# Mutating a minibinder against a PemK/MazF family toxin

The target is a type II toxin-antitoxin system PemK/MazF family toxin from Eubacteriales.

Target sequence: MELHRYDIIEAELAYGTGSIQKKRRPYIIVSNEKGTANASIITVMPLTHIIKKQHLPVHGCLQAESETGLSMYSMILGEQPQTICKEEVIKKLGNVSDKKQRNNVNKVCFNTFFFGENIDWEEVLA

Starting binder: MKLEKQVEYAIEEVGMDKEDAKKLLEQLEATAKEYIKKGKSEEEIKKALQKVVDEFFERLSEEEQ

In silico complex, binder last:
């Protein structure tokens, strides 16, 4: 299966040891394109139709469109990134091709990976 | 320069266009320098920087209409 950044995929991932909370749900691929194409692992974020705390910087929203394969307006849970093997992907639902929606994904990734953890403002300002 | 490497990271790992990444990170740097000069706390600086990020992406969404 050929996978790209911004792909919407379906996977069934488990929570915690001994948990029965393994369920099939949509995820968005957020690992960079070179790594996503070439590595055996990818980074994904879960999507939910339960729209709570939408104002949080690590939450972004995606429209239900034919290109994404999403049947409902969905929220990205940016605080829950997971690194998985490509073999755990059940199927590709679609891709976020709209630039406005890609900007929403990029904002979530910026807040999650770059702004909160990868900027040392003390070093930047030294 | 440290800023240039952070722009490269925003392009590659976050997926931002080069011009957008440069504008955002320059604006963040300018705001951080201003608040540090004014003696603002780390919490105040983080809050101000978060607002810059939020407004920047809101503007991008409006421009894509």
């Amino acid at each position: 299966m050929e996978l790209h950044r911004y792909d919407i995929i379906e996977a069934e991932l488990a929570y915690g040891t001994g948990s029965i909370q393994k369920k099939r749900r949509p995820y968005i691929i957020v690992s960079n394109e070179k790594g996503t194409a070439n590595a055996s692992i990818i980074t994904v974020m879960p999507l939910t139709h339960i729209i709570k705390k939408q104002h949080l910087p690590v939450h972004g929203c995606l429209q239900a469109e034919s290109e994404t394969g999403l049947s409902m307006y969905s929220m990205i849970l940016g605080e829950q990134p997971q690194t998985i093997c490509k073999e755990e992907v059940i199927k590709k639902l679609g891709n976020v091709s709209d630039k406005k929606q890609r900007n929403n994904v990029n904002k979530v990734c910026f807040n999650t990976f770059f702004f909160g953890e990868n900027i040392d403002w003390e070093e930047v300002l030294a | 320069m440290k800023l240039e490497k952070q722009v490269e990271y925003a392009i590659e790992e976050v997926g931002m266009d080069k011009e957008d990444a440069k504008k955002l990170l320059e604006q963040l740097e300018a705001t951080a320098k201003e608040y540090i000069k004014k003696g603002k706390s780390e919490e105040e600086i983080k809050k101000a920087l978060q607002k810059v990020v939020d407004e920047f992406f809101e503007r991008l969404s409006e421009e894509e209409q």

All structures and outcomes here are computed predictions, untested by experiment.

## Helices 1 and 3 of the binder

Trial 1 pairs Leu3Phe with Ser61Asn. Binder Leu3 has no stable partner, while Ser61 rests against target Lys100. The prediction: a better binder, which replaces the starting design as the incumbent. Asn61 keeps that contact and adds hydrogen bonds to target Asn103 and Asn104, probably through its longer reach. Phe3 makes no lasting contact, but the trial cannot apportion credit.

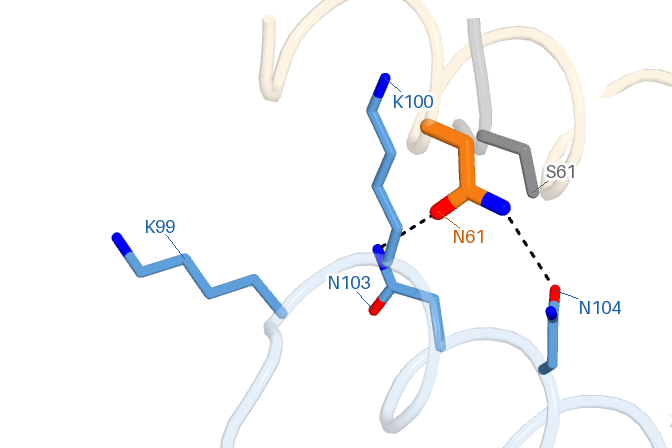
Ser61Asn near target Lys100, Asn103 and Asn104, with the old side chain gray, the new one orange and target residues blue. These views use one predicted model apiece and draw its polar contacts as dashes; some don't hold up in repeat predictions, and the text doesn't count them.

Trial 2 combines Gln6Val, Ile11Ala, Val14Ala and Gly15Asn. On the target, Gln6 meets Phe114, Ile11 grazes Arg5, Val14 touches Asn106, Cys109 and Phe110, and Gly15's backbone hydrogen-bonds to Asn106. Should the binder carry all four, its predicted affinity rises, and this becomes the incumbent. Val6 now meets target Phe113 and Val124, while Asn15 lies against target Arg5 and hydrogen-bonds to Tyr6. Binder Ala10 gains target Phe110 and Phe113, suggesting that smaller side chains let helix 1 settle closer.

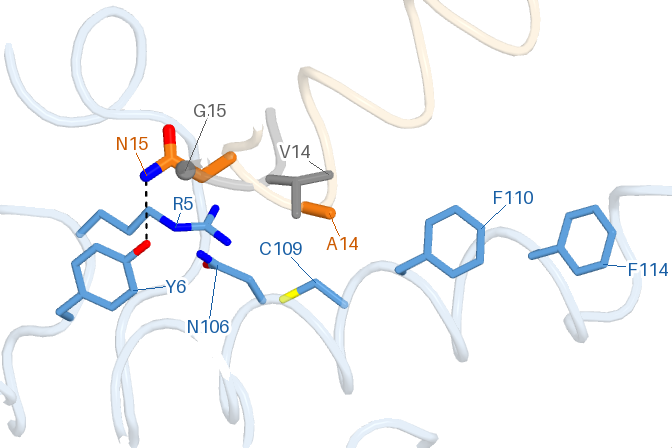
Val14Ala and Gly15Asn beside target Arg5, Tyr6, Asn106 and Phe110.

Trial 3 makes Asn61Ala, removing an amide that touches target Lys100 and hydrogen-bonds to Asn103. The binder bearing it is predicted to stick about as well as the incumbent, so Asn61 stays. Alanine still touches target Asn103, and the hydrogen bond appears dispensable.

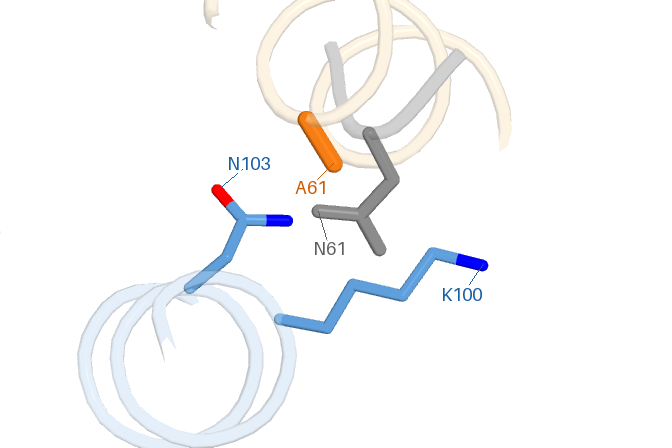
Asn61Ala beside target Lys100 and Asn103.

## Around target Lys107, Phe110 and Phe115

Trial 4 brings Phe3Leu, Lys33Leu, Asp54Asn and Phe57Leu. Phe3 has no regular partner, Lys33 brushes target Leu125, and Asp54 forms a salt bridge with target Lys107. Phe57 lies across target Asn103, Asn106, Lys107 and Phe110. Given these mutations, binding is expected to be greatly diminished, and the variant cannot be placed reliably. Losing the charge pair and the broad ring at 57 could explain this, though neither is tested alone.

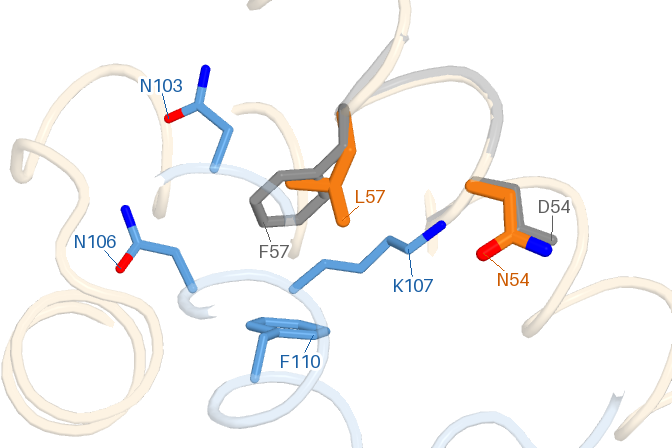
Phe57Leu and Asp54Asn, overlaid on the earlier pose, near target Lys107 and Phe110.

Trial 5 introduces Met1Leu, Ala14Leu, Leu49Lys and Val53Glu. The target partners are Ile119 for Met1, Asn106 and Phe110 for Ala14, Phe115 and Trp121 for Leu49, and Lys107 and Phe110 for Val53. The changes are predicted to leave the binder far less able to bind, with no dependable pose. A likely cause is the cost of stripping water from new charges at 49 and 53, which face aromatic rings.

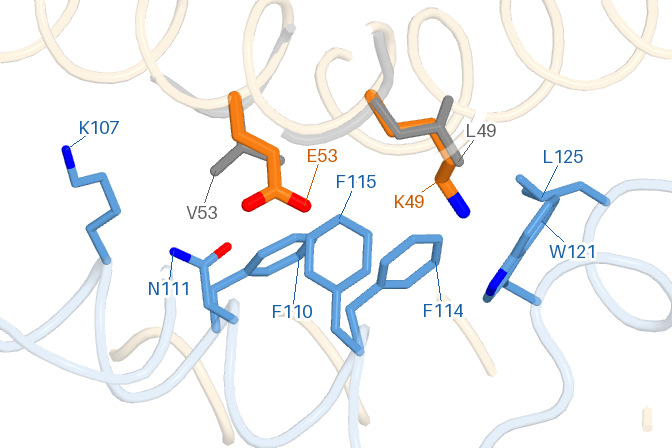
Val53Glu and Leu49Lys, overlaid on the earlier pose, near target Phe110, Phe115 and Trp121.

## The flanks at target Leu125 and Asn103

Trial 6 tests Glu29Phe in helix 2, where the glutamate only skims target Leu125. The computed outcome: essentially no change in binding, so Glu29 remains. The ring reaches target Phe114, Trp121 and Val124, but binder Ile45 and Leu49 lose that tryptophan and Val6 loses that valine. New packing seems merely to replace old.

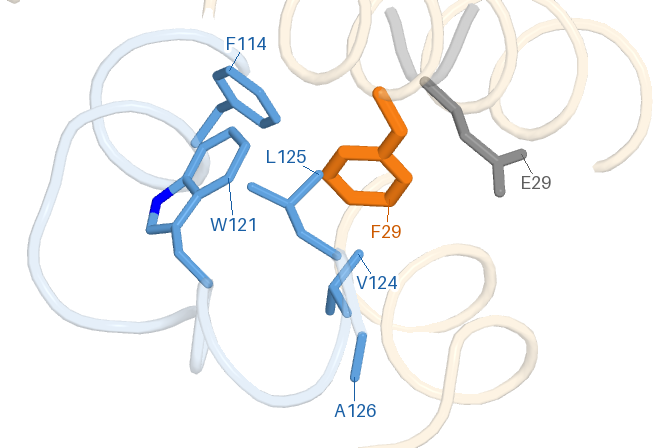
Glu29Phe with target Phe114, Trp121, Val124 and Leu125.

Trial 7 joins Phe3Tyr to Leu60Tyr. Phe3 lacks a consistent contact, and Leu60 just reaches target Asn103. Should the binder carry both tyrosines, its modelled affinity falls sharply. Tyr3 meets target Leu125 and Tyr60 meets target Asn103, while binder Glu64 loses its hydrogen bond to that asparagine and Ile45 leaves target Trp121. These modest shifts do not explain so large a drop.

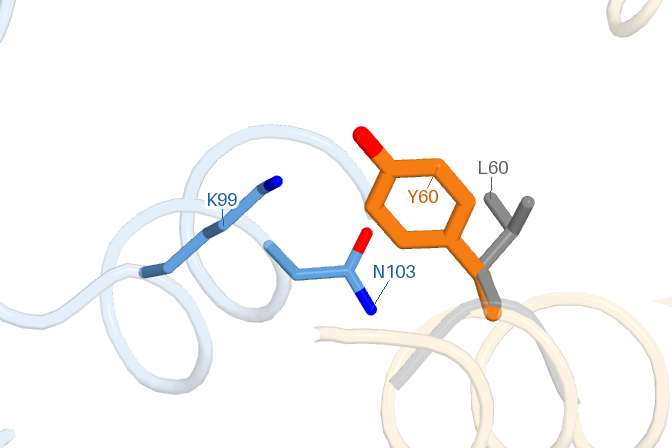
Leu60Tyr beside target Lys99 and Asn103.

Trial 8 makes Phe57Trp, enlarging the ring that covers target Asn103, Asn106, Lys107 and Phe110. The binder bearing it is expected to hold about as well as the incumbent, which stays. Tryptophan keeps all four partners and hydrogen-bonds to the backbone of target Asn103. Either flat aromatic face apparently serves.

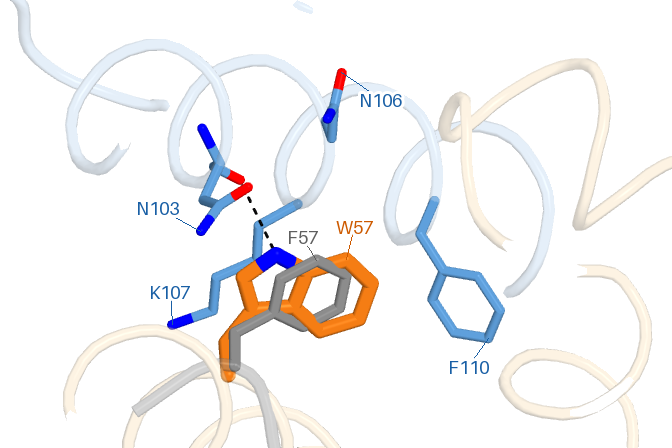
Phe57Trp against target Asn103, Asn106, Lys107 and Phe110.

## Along the target helix from Asn106 to Phe113

Trial 9 tests Ala14Asp. The alanine nestles against target Asn106 and Phe110, with a backbone hydrogen bond to the former. Given aspartate, expected binding is much weaker, and no trustworthy pose emerges. This single mutation suggests that a carboxylate cannot stay hydrated so close to the target's ring.

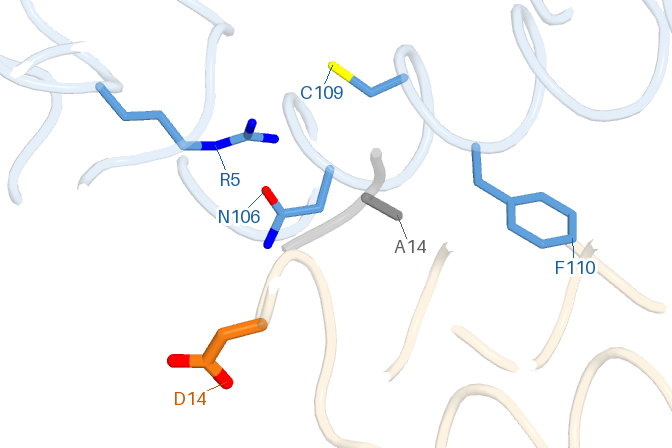
Ala14Asp, overlaid on the earlier pose, near target Asn106, Cys109 and Phe110.

Trial 10 combines Glu12Asp, Glu13Met, Leu49Tyr and Phe57Asn. Glu12 hydrogen-bonds to target Asn32, and Glu13 touches target Phe113 and makes a backbone hydrogen bond to Arg5. Leu49 meets target Phe115 and Trp121, and Phe57 spans target Asn103 to Phe110. This variant is predicted to be far less able to bind, and its placement is uncertain. A small polar residue at 57 plausibly forfeits packing, but the other mutations may contribute.

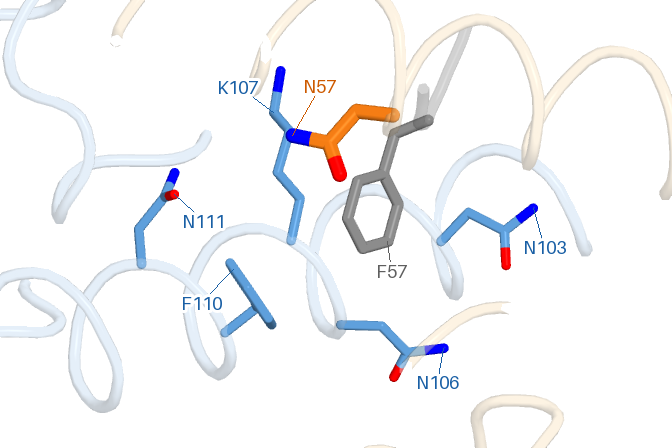
Phe57Asn, overlaid on the earlier pose, near target Asn106, Lys107 and Phe110.

Trial 11 makes Tyr9Gln, replacing a ring that leans on target Phe113. The prediction: a better binder, and the new incumbent. Gln9 keeps the same partner. Binder Met1 gains backbone-to-backbone hydrogen bonds with target Asn118 and Asp120, and Lys2 reaches target Glu123, although binder Val6 and Leu25 lose some packing. The slimmer side chain may let helix 1 shift so that its tip pairs with the target loop.

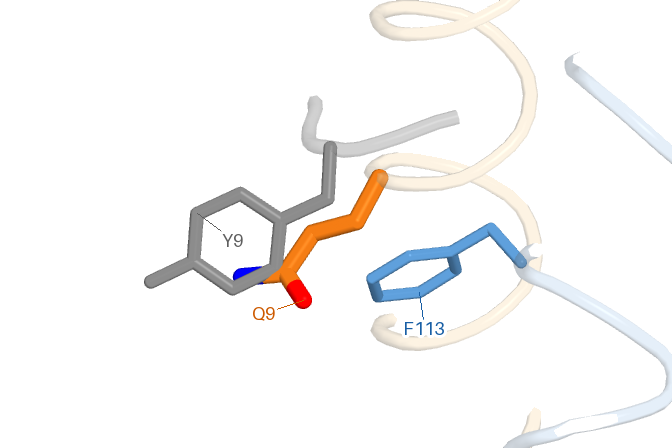
Tyr9Gln beside target Phe113.

Trial 12 brings Leu28Ile, Gln50Arg, Phe57Met and Asn61Glu. The target partners are Phe110 for Leu28, Pro57 and Phe115 for Gln50, the Asn103 to Phe110 face for Phe57, and Lys100 and Asn103 for Asn61. Should the binder carry this set, its computed affinity falls steeply, leaving no reliable pose. Replacing the ring at 57 is again a suspect, and again is not isolated.

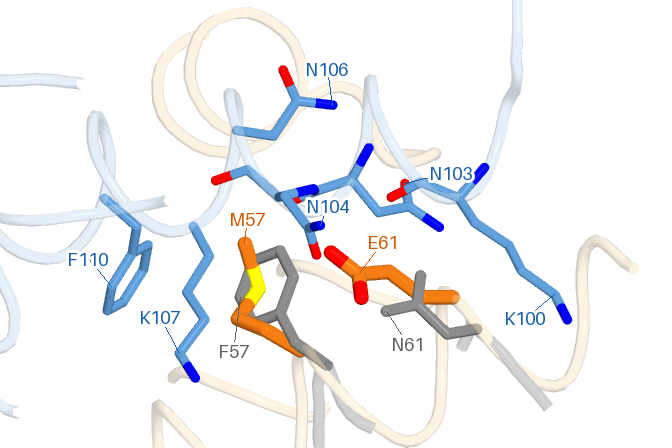
Phe57Met and Asn61Glu, overlaid on the earlier pose, near target Lys100, Asn103 and Phe110.

Trial 13 introduces Gln9Asn, Ala14Ile, Leu28Val and Leu49Ala. Gln9 touches target Phe113, Ala14 and Leu28 share target Phe110, and Leu49 meets target Phe114, Phe115 and Trp121. The binder bearing them is predicted to stick far worse than the incumbent. Asn9 loses its contact, and Val28 and Ala49 scarcely reach the target. Ile14 adds target Cys109, but binder Glu13 and Asn15 lose contacts with target Arg5. The shortened side chains probably leave gaps, while bulk at 14 may displace its neighbors.

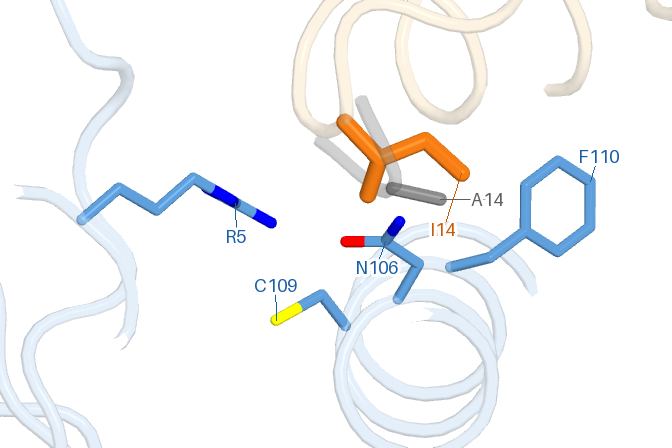
Ala14Ile among target Arg5, Asn106, Cys109 and Phe110.

## Target Phe114 and the C-terminal segment

Trial 14 restores two starting residues with Val6Gln and Asn15Gly. Val6 sits among target Phe113, Phe114, Glu117 and Ile119, while Asn15 engages target Arg5 and Tyr6. Given this pair, binding is expected to be diminished. Gln6 hydrogen-bonds to the backbone of target Phe114 but packs less widely, Gly15 loses the bond to target Tyr6, and binder Met1 loses its backbone pairing. At least one of Val6 and Asn15 therefore seems to matter.

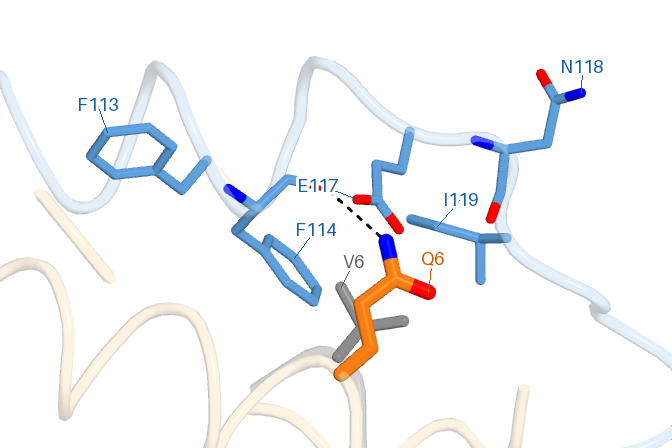
Val6Gln near target Phe113, Phe114, Glu117 and Ile119.

Trial 15 tests Val53Ile, where valine contacts target Lys107 and Phe110. The mutation is predicted to leave the binder about as able to bind, so Val53 stays. Isoleucine touches target Phe110, Phe114 and Phe115, while binder Leu49 gives up the last of these, which looks like an even trade.

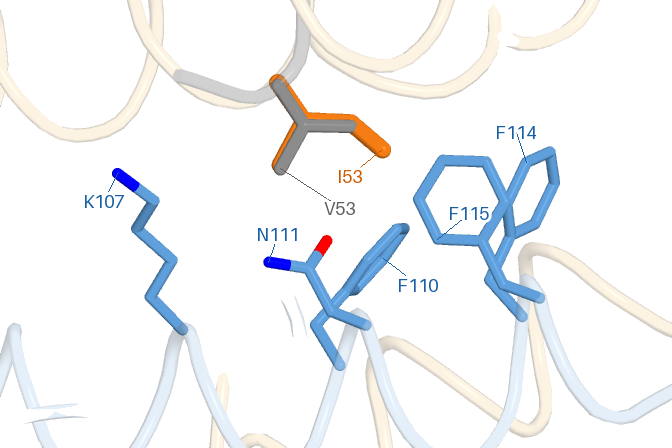
Val53Ile with target Lys107, Phe110, Phe114 and Phe115.

Trial 16 pairs Ala10Gly with Glu13Leu. Ala10 faces target Phe110, Phe113 and Phe114, and Glu13 contacts target Arg5, Cys109 and Phe113. The modelled result: no appreciable change in binding, and the incumbent stands. Gly10 makes only glancing contact, while Leu13 retains target Phe113 and the backbone bond to Arg5. The charge at 13 seems unnecessary, though the two mutations could offset each other.

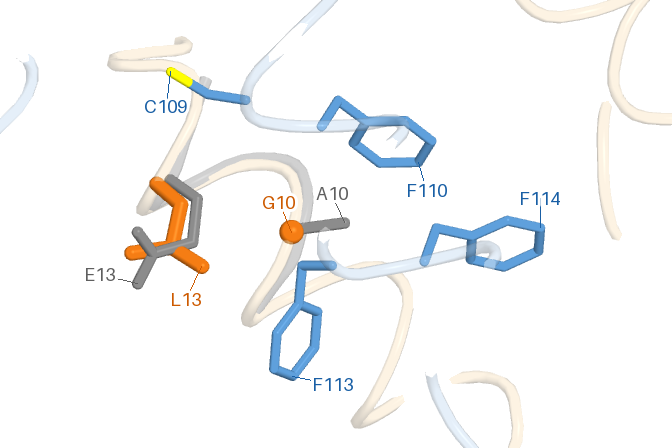
Glu13Leu and Ala10Gly beside target Cys109, Phe110, Phe113 and Phe114.

Trial 17 makes Glu29His, at a position now without a steady target partner. Should the binder carry histidine, its predicted affinity falls. His29 touches target Leu125 and hydrogen-bonds to its backbone, but binder Met1 loses its backbone pairing and Lys2 leaves target Glu123. As with phenylalanine here, a local gain appears to cost contacts elsewhere.

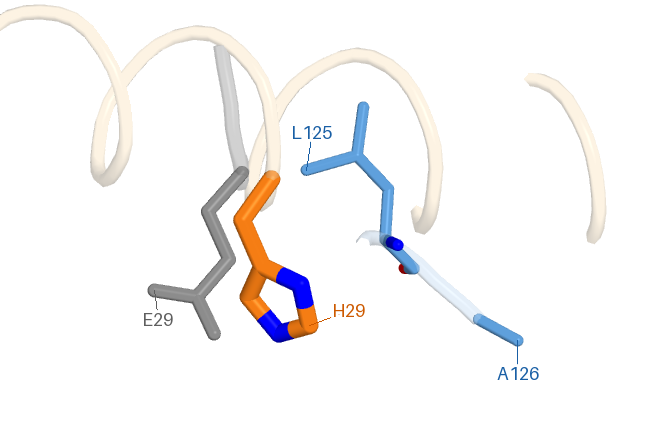
Glu29His beside target Leu125 and Ala126.

## The whole interface

The best design comes from trial 11 and is predicted to bind far better than the start. It carries Leu3Phe, Gln6Val, Tyr9Gln, Ile11Ala, Val14Ala, Gly15Asn and Ser61Asn.

Final binder: MKFEKVVEQAAEEANMDKEDAKKLLEQLEATAKEYIKKGKSEEEIKKALQKVVDEFFERLNEEEQ

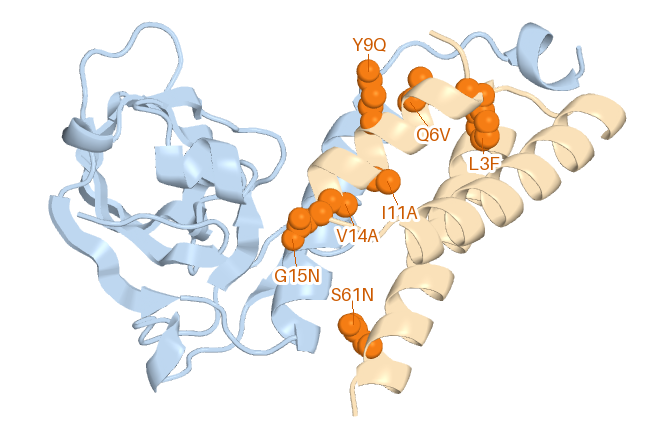
The final complex, with the target pale blue, the binder pale orange and side chains that differ from the start as orange spheres.

The predictions favor nonpolar cover for target Phe110, Phe113, Phe114, Phe115 and Trp121, supplied here by binder residues including Phe3, Val6, Leu28, Leu49 and valine or isoleucine at 53. Position 57 accepts phenylalanine or tryptophan, next to the salt bridge from Asp54 to target Lys107. Along helix 1 and the following loop, they favor glutamine over tyrosine at 9, a small uncharged residue at 14, and Val6 together with Asn15, with Met1's backbone paired to the target loop.

They disfavor aspartate at 14 and histidine at 29. On the weaker evidence of combined mutations, they also disfavor charges at 49 and 53, shorter side chains at 28 and 49, paired tyrosines at 3 and 60, and losing the ring at 57. Extra contacts at 29 or 53 bring no predicted benefit when they displace existing ones.